The target was a YciI family protein from Amycolatopsis, possibly a single domain of it: MWYLTIQRWTGDRQKALSELVEDHLAWMAEQLRAGNVLLAGPSADMELGIVVFRAENQAEADELCRADPFVAAGYREFDLIAWDVHQLFGVNASRLPPRTGNSTGPGS

The starting binder was a nanobody of 116 residues: EVQLQASGGGLVQAGGSLRLSCAASRSISSFFALGWYRQAPGKQRELVASIFGRGTIVYPDSVKGRFAISRDNAENTVYLQMNSLKPEDTAVYYCNTITPRGRIFWGQGTQVTVSS

A model of the two together, with the target as the first chain:
Amino acid sequence: MWYLTIQRWTGDRQKALSELVEDHLAWMAEQLRAGNVLLAGPSADMELGIVVFRAENQAEADELCRADPFVAAGYREFDLIAWDVHQLFGVNASRLPPRTGNSTGPGS
Amino acid sequence: EVQLQASGGGLVQAGGSLRLSCAASRSISSFFALGWYRQAPGKQRELVASIFGRGTIVYPDSVKGRFAISRDNAENTVYLQMNSLKPEDTAVYYCNTITPRGRIFWGQGTQVTVSS
């Protein structure tokens, strides 16, 4: 299943960035290595973090979001949307995982 | 699966100290984060201290300078040293771990009560 998360700053952004940016990037790098993340980046105004990723179910997706150091340390909160993705553009569609319900979980 | 067991809570007078321990059922050397949280009656669970994988330690302002998190990888144990305790520190304290794959495991809580 695909999920969209939108993350908002609720704490001191500058303190979070100075203290935890490298840990946040390490968390993202692990999700990328595991093949869980399709798209990730900040909004153009830098107010939001936006990630499109896959997880087995909503409980797993929620847990992955809470593992982000910015969220775990209380600097960010997130919204989580289960997303039935129908259209894909600007990527090699032959390299995207099939929508069969037999997707591999994180780190498999 | 990681099993976590928190201990060391109790009753202490204001100004006193306590040391909490959290024993893990397996190695903590590869965990992404190790943390202590607390929950007072009627309040949301809040972060008290965390060690992240790069060694960064985070404390909220309410405990900074009074509490210290540490770990002993050989004993698979995380500690929370709490000094200069105040009545508002009264809560159930929980430890957790976050694995590199984003899994979160919680320990059972230990009660800390600070009398004035």

The site lay on a helical surface of the target, formed by the stretches from K15 to Q31 and from E63 to A73. It combined nonpolar residues, including L20, A26, W27, A67 and P69, with the acidic E19, E22, D23, E30 and E63. Residues are numbered sequentially along each chain, without an antibody numbering scheme. All structures and effects on binding were computed predictions, not measurements. Each candidate was compared with the parent sequence, the best design up to that point.

The first candidate combined F32N in CDR1 with T56N in CDR2. Binder F32 had rested against target A26 and W27, while T56 had touched target E19 and L20 and formed hydrogen bonds with D23 and the E19 backbone. The candidate ranked higher and became the parent sequence. N32 made no lasting contact, and N56 kept only the packing and backbone hydrogen bond with target E19. These losses did not explain the gain, and neither replacement could be credited alone.

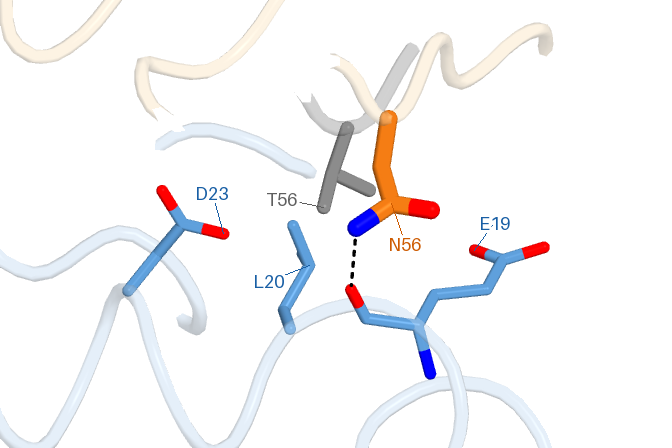
Binder T56N beside target E19, L20 and D23, with the old side chain in gray, the new one in orange and target residues in blue. These views use one predicted model apiece and draw its polar contacts as dashes; the text goes by what most predictions agree on, which may be fewer bonds.

The second candidate carried F31L and F52Y. Binder F31 had no steady partner, whereas F52 in CDR2 lay against target L20, P69, A72 and A73. This pair ranked far lower than the parent sequence, and the nanobody could not be placed on the target with confidence. Tyrosine adds a hydroxyl to the phenylalanine ring, and in this pose the nonpolar patch may have offered that group neither room nor a hydrogen-bond partner.

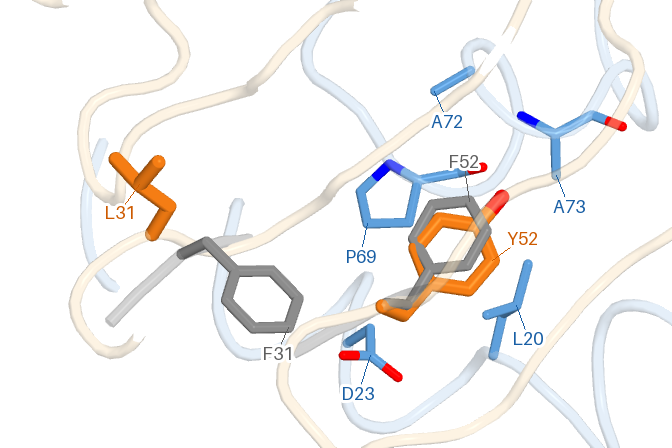
Binder F52Y and F31L, overlaid on the parent pose, with target L20, D23, P69, A72 and A73.

Next, F52Y was paired with I57L, changing the ring on that patch along with a CDR2 residue that made no regular target contact. The result again ranked far lower, with no reliable pose. Exchanging isoleucine for leucine preserves size and nonpolar character, so suspicion fell mainly on the shared tyrosine.

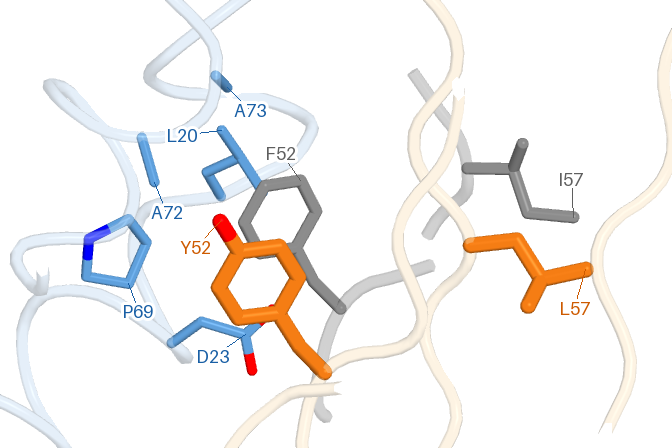
Binder F52Y and I57L with target L20, D23, P69, A72 and A73.

Another candidate joined F52Y to its neighbor G53K. In the parent sequence, the backbone of binder G53 formed a hydrogen bond with target D23, beside the contacts of F52. This candidate ranked far lower, and its placement was too uncertain to assign contacts. Replacing glycine restricts a loop's backbone, but any effect of the lysine could not be separated from that of the tyrosine.

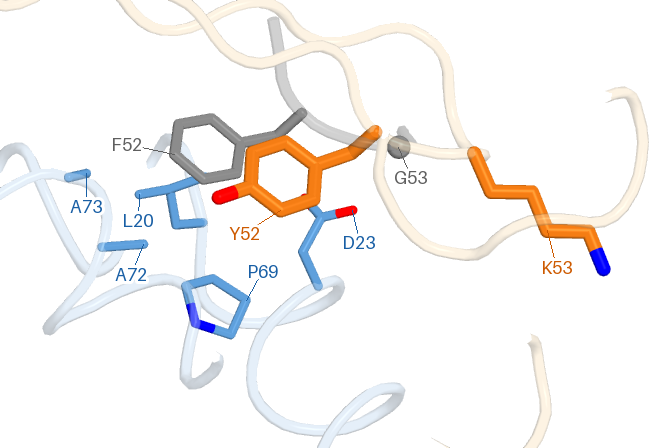
Binder F52Y and G53K near target L20, D23, P69, A72 and A73.

F52Y was then accompanied by L34M, at a CDR1 position with no stable contact with the target. The ranking fell far below that of the parent sequence, and no dependable complex emerged. Methionine might have altered the nanobody's own packing, although the change to the contacting ring remained the simpler explanation.

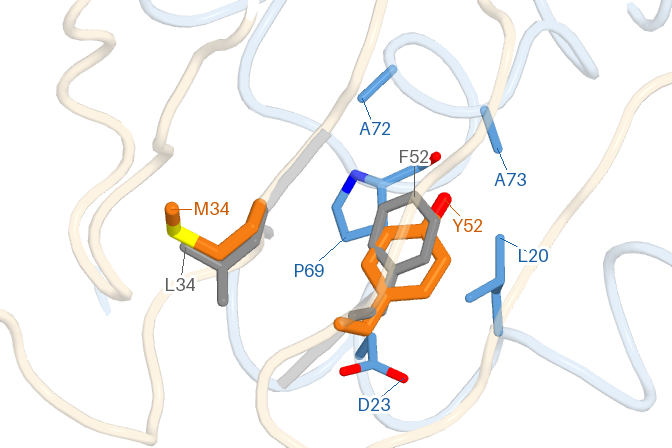
Binder F52Y and L34M, superimposed on the parent pose, with target L20, D23, P69, A72 and A73.

The sixth candidate combined F52Y with N56T, restoring threonine where binder N56 touched target E19 and bonded to its backbone. It too ranked far lower and lacked a trustworthy pose. Both replacements altered contacting residues of CDR2, so either could have contributed.

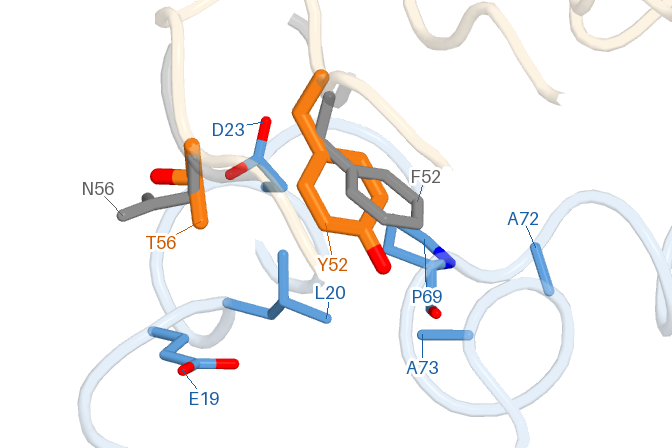
Binder F52Y and N56T, laid over the parent pose, with target E19, L20, D23, P69, A72 and A73.

In the seventh, F52Y came with P100T in CDR3, where the binder's proline only grazed target E30. The candidate ranked far lower, once more without a well-defined placement. Six different companions had now given the same result with Y52. This suggested that the hydroxyl suited this parent sequence poorly, although F52Y had not been tested alone.

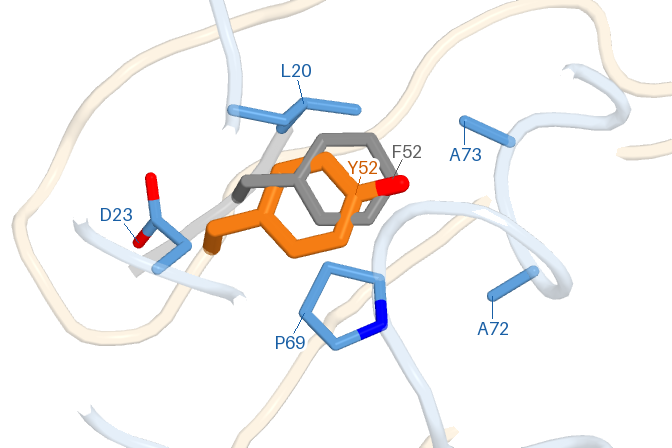
Binder F52Y among target L20, D23, P69, A72 and A73.

The eighth candidate carried N32F and G53K. Binder N32 had made no lasting contact, and G53 had bonded to target D23 through its backbone. This candidate ranked far higher and became the parent sequence, carrying F32, K53 and N56 forward. The restored F32 packed against target A26, W27, E30 and P69, and K53 formed a salt bridge with E30.

The pose also shifted. Binder F52 left target A72 and A73 and gained contact with D23. Binder R54 exchanged its backbone hydrogen bond to D23 for a salt bridge, and binder N56 gained a hydrogen bond to the same aspartate. The likely benefit was a joint one, with an aromatic ring covering nonpolar surface while a more positive CDR2 engaged the acids beside it.

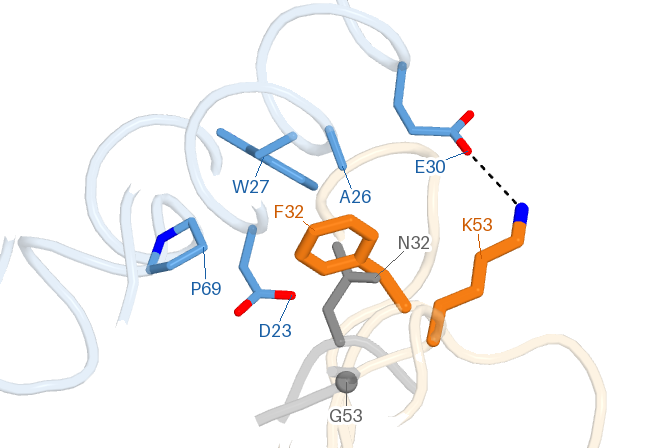
Binder N32F and G53K with target D23, A26, W27, E30 and P69.

Two CDR3 replacements followed, P100F and R103T. Binder P100 now made a backbone hydrogen bond to target Q31, and R103 formed a salt bridge with target E63. The pair ranked far lower. F100 kept the backbone bond and leaned on target E30, but binder F32 lost its contact with that glutamate, and T103 only brushed E63. A short, neutral threonine cannot replace arginine's charge pairing, and the new ring may also have competed with F32 for space.

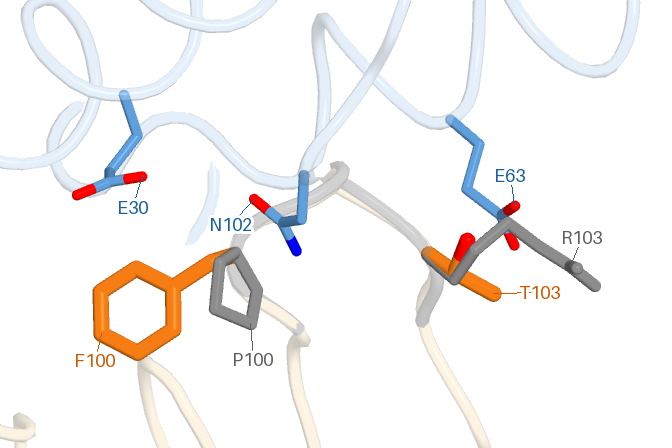
Binder P100F and R103T with target E30 and E63.

The tenth candidate introduced F32Y and G102A. Binder F32 had covered target A26, W27, E30 and P69, while G102 in CDR3 lightly touched target W27, E63, L64 and A67. The candidate ranked far lower than the parent sequence. Y32 retained only A26, and A102 added just a glancing contact with target Q31. Some packing appeared elsewhere, but binder K53 lost its bridge to E30 and binder Y37 lost its hydrogen bond to the backbone of target A72. The added hydroxyl, the added methyl or both probably nudged the surfaces out of register.

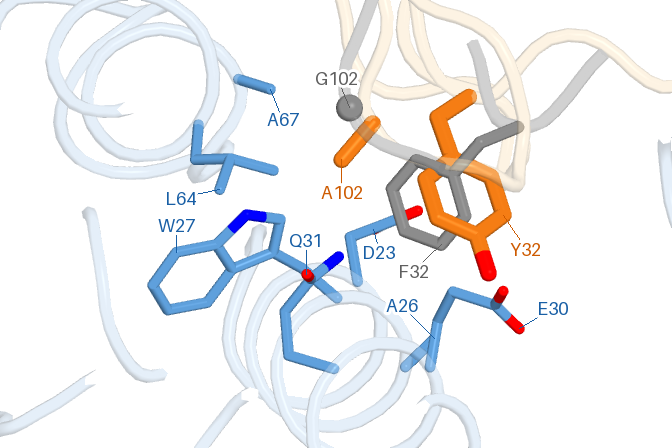
Binder F32Y and G102A with target D23, A26, W27, E30, Q31, L64 and A67.

F32W and P100T were tried next, changing the same CDR1 ring and the proline whose backbone bonded to target Q31. This combination ranked lower. T100 preserved that bond, and binder N56 gained packing against target D23. However, W32 reached only target A26 and W27, and the bridge from binder K53 to E30 disappeared. The larger indole appeared to fit this surface less well than a phenyl ring, though losing the rigid proline may also have mattered.

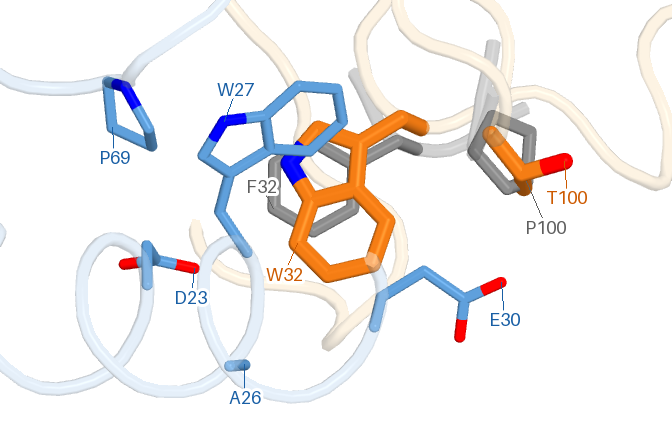
Binder F32W and P100T with target D23, A26, W27, E30 and P69.

The twelfth candidate paired F52Y with I98F. Binder F52 now lay against target L20, D23 and P69, and I98 in CDR3 against target W27 and A67. The candidate ranked lower. This time Y52 kept the contacts of the phenylalanine, suggesting that the shifted pose accommodated its hydroxyl more readily. F98 retained target A67 but traded W27 for A72, and binder P100 gained contact with target E30. Reduced coverage of W27 was a plausible cost, although a penalty from the tyrosine could not be excluded.

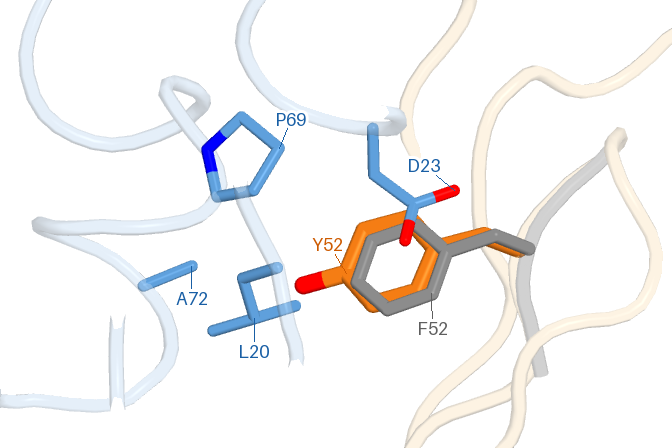
Binder F52Y beside target L20, D23, P69 and A72.

N56T was then combined with I57L. Binder N56 had formed hydrogen bonds with target D23 and the E19 backbone, while I57 had no steady partner. The result ranked far lower. T56 still bonded to D23 and packed against target E19 and L20, but the backbone bond was gone. So were the salt bridges of binder K53 and R54, and the contact of binder F32 with target E30. Asparagine's amide may have positioned CDR2 in a way that the shorter, branched threonine could not, a reading consistent with the first candidate.

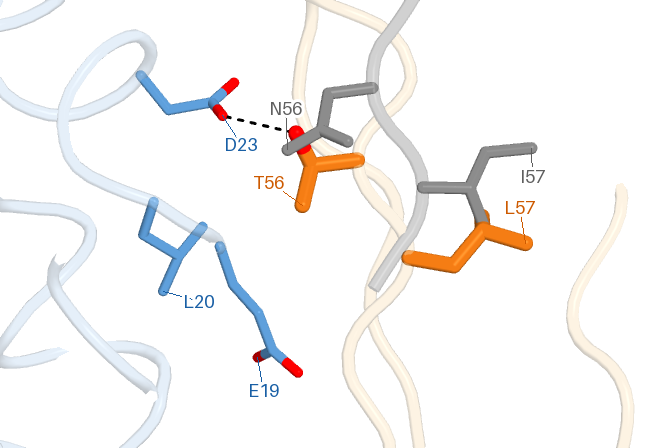
Binder N56T and I57L with target E19, L20 and D23.

The fourteenth candidate carried P100T and I104Y in CDR3. Binder P100 had supplied the backbone bond to target Q31, while I104 had nestled against target E63, R66 and A67 and bonded to E63 through its backbone. This candidate ranked far lower, and no reliable arrangement was predicted. Since T100 had kept its backbone bond in an earlier candidate, the bulky tyrosine at position 104 was the likelier source of disruption.

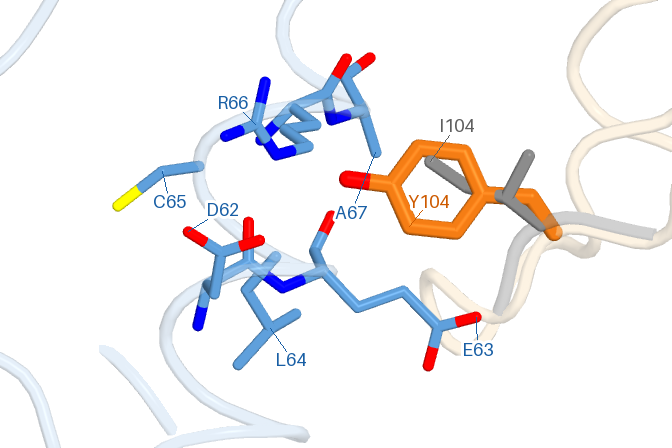
Binder I104Y, overlaid on the parent pose, with target residues D62 through A67.

In the next candidate, F32N replaced the ring on target A26, W27, E30 and P69, and R103K replaced the arginine paired with target E63. It ranked far lower than the parent sequence. K103 maintained the salt bridge and packed against E63, but N32 made no stable contact. Binder F52 left target D23 and returned to A72 and A73, while binder K53 and R54 both lost their bridges. This resembled a reversal of the earlier shift and suggested that F32 helped hold CDR2 where its charges could pair.

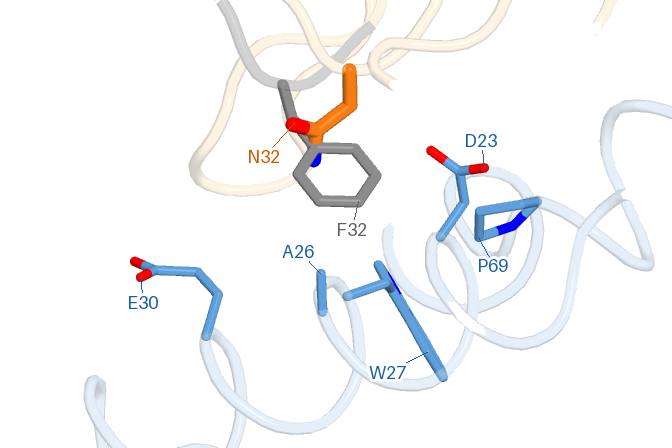
Binder F32N with target D23, A26, W27, E30 and P69.

The sixteenth candidate combined N56I with P100R. The binder's asparagine had bonded to target E19 and D23, and its proline backbone to target Q31. The pair ranked far lower and could not be positioned with confidence. Isoleucine's side chain cannot form hydrogen bonds, and arginine adds bulk and flexibility in place of proline, so either change might have unsettled the interface.

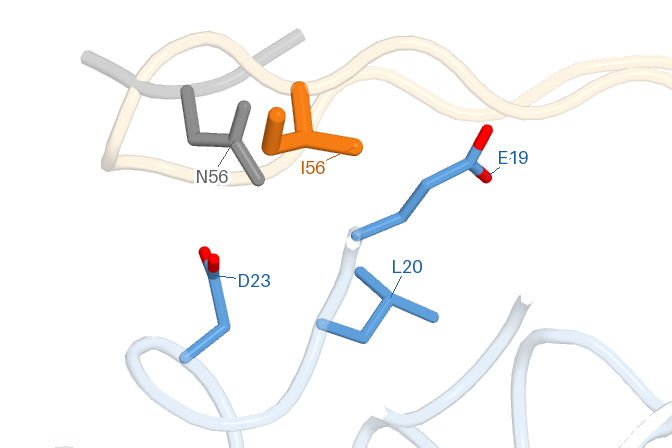
Binder N56I beside target E19, L20 and D23.

F32G and G102R were also tried together. Binder F32 had spanned the patch around target W27, and G102 had skimmed target W27, E63, L64 and A67. The candidate ranked far lower, leaving no dependable pose to inspect. Removing the ring presumably uncovered nonpolar surface, while arginine may have been too large for the space that glycine occupied.

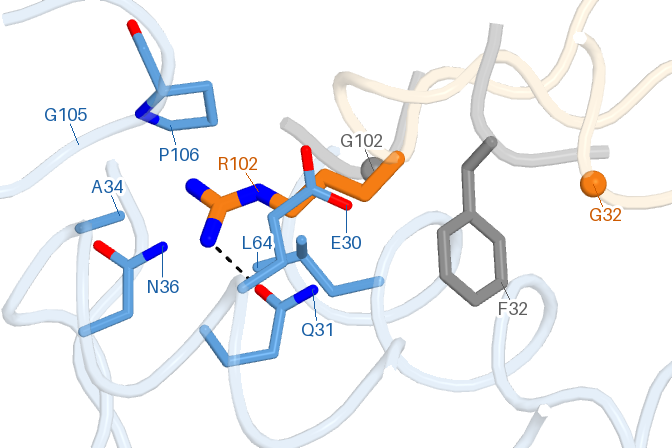
Binder G102R and F32G with target residues including E30, Q31, A34, N36 and L64.

The best design overall was the eighth candidate: EVQLQASGGGLVQAGGSLRLSCAASRSISSFFALGWYRQAPGKQRELVASIFKRGNIVYPDSVKGRFAISRDNAENTVYLQMNSLKPEDTAVYYCNTITPRGRIFWGQGTQVTVSS

It differed from the start only by G53K and T56N, yet ranked far higher. Its interface was predicted with moderate confidence.

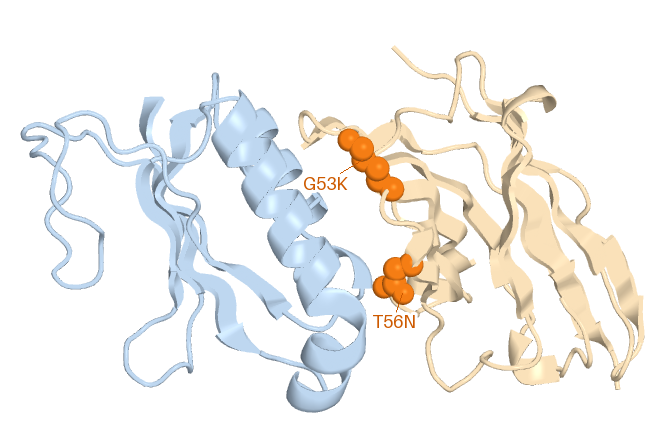
The whole final complex, with the target in pale blue, the binder in pale orange and the side chains from G53K and T56N as orange spheres.

For this target, the predictions favored closely fitted nonpolar side chains flanked by positive charges. Binder F32 covered the patch around target A26 and W27, F52 met target L20 and P69, and I98 and I104 packed around target A67. Binder K53, R54 and R103 paired with target E30, D23 and E63, respectively, while the amide of binder N56 linked D23 to the E19 backbone. The framework contributed as well: binder Y37, L47 and V58 met target A72, A73 and L20, and binder D61 and K64 bridged to target K15 and E19.

Because replacements came in pairs, the lessons for single positions remained inferences. Within that limit, the predictions favored keeping phenylalanine at binder positions 32 and 52, asparagine at 56, proline at 100, glycine at 102 and a positive charge at 103. They disfavored adding a hydroxyl to either ring, enlarging or removing the ring at 32, and substituting aromatic residues for the isoleucines of CDR3.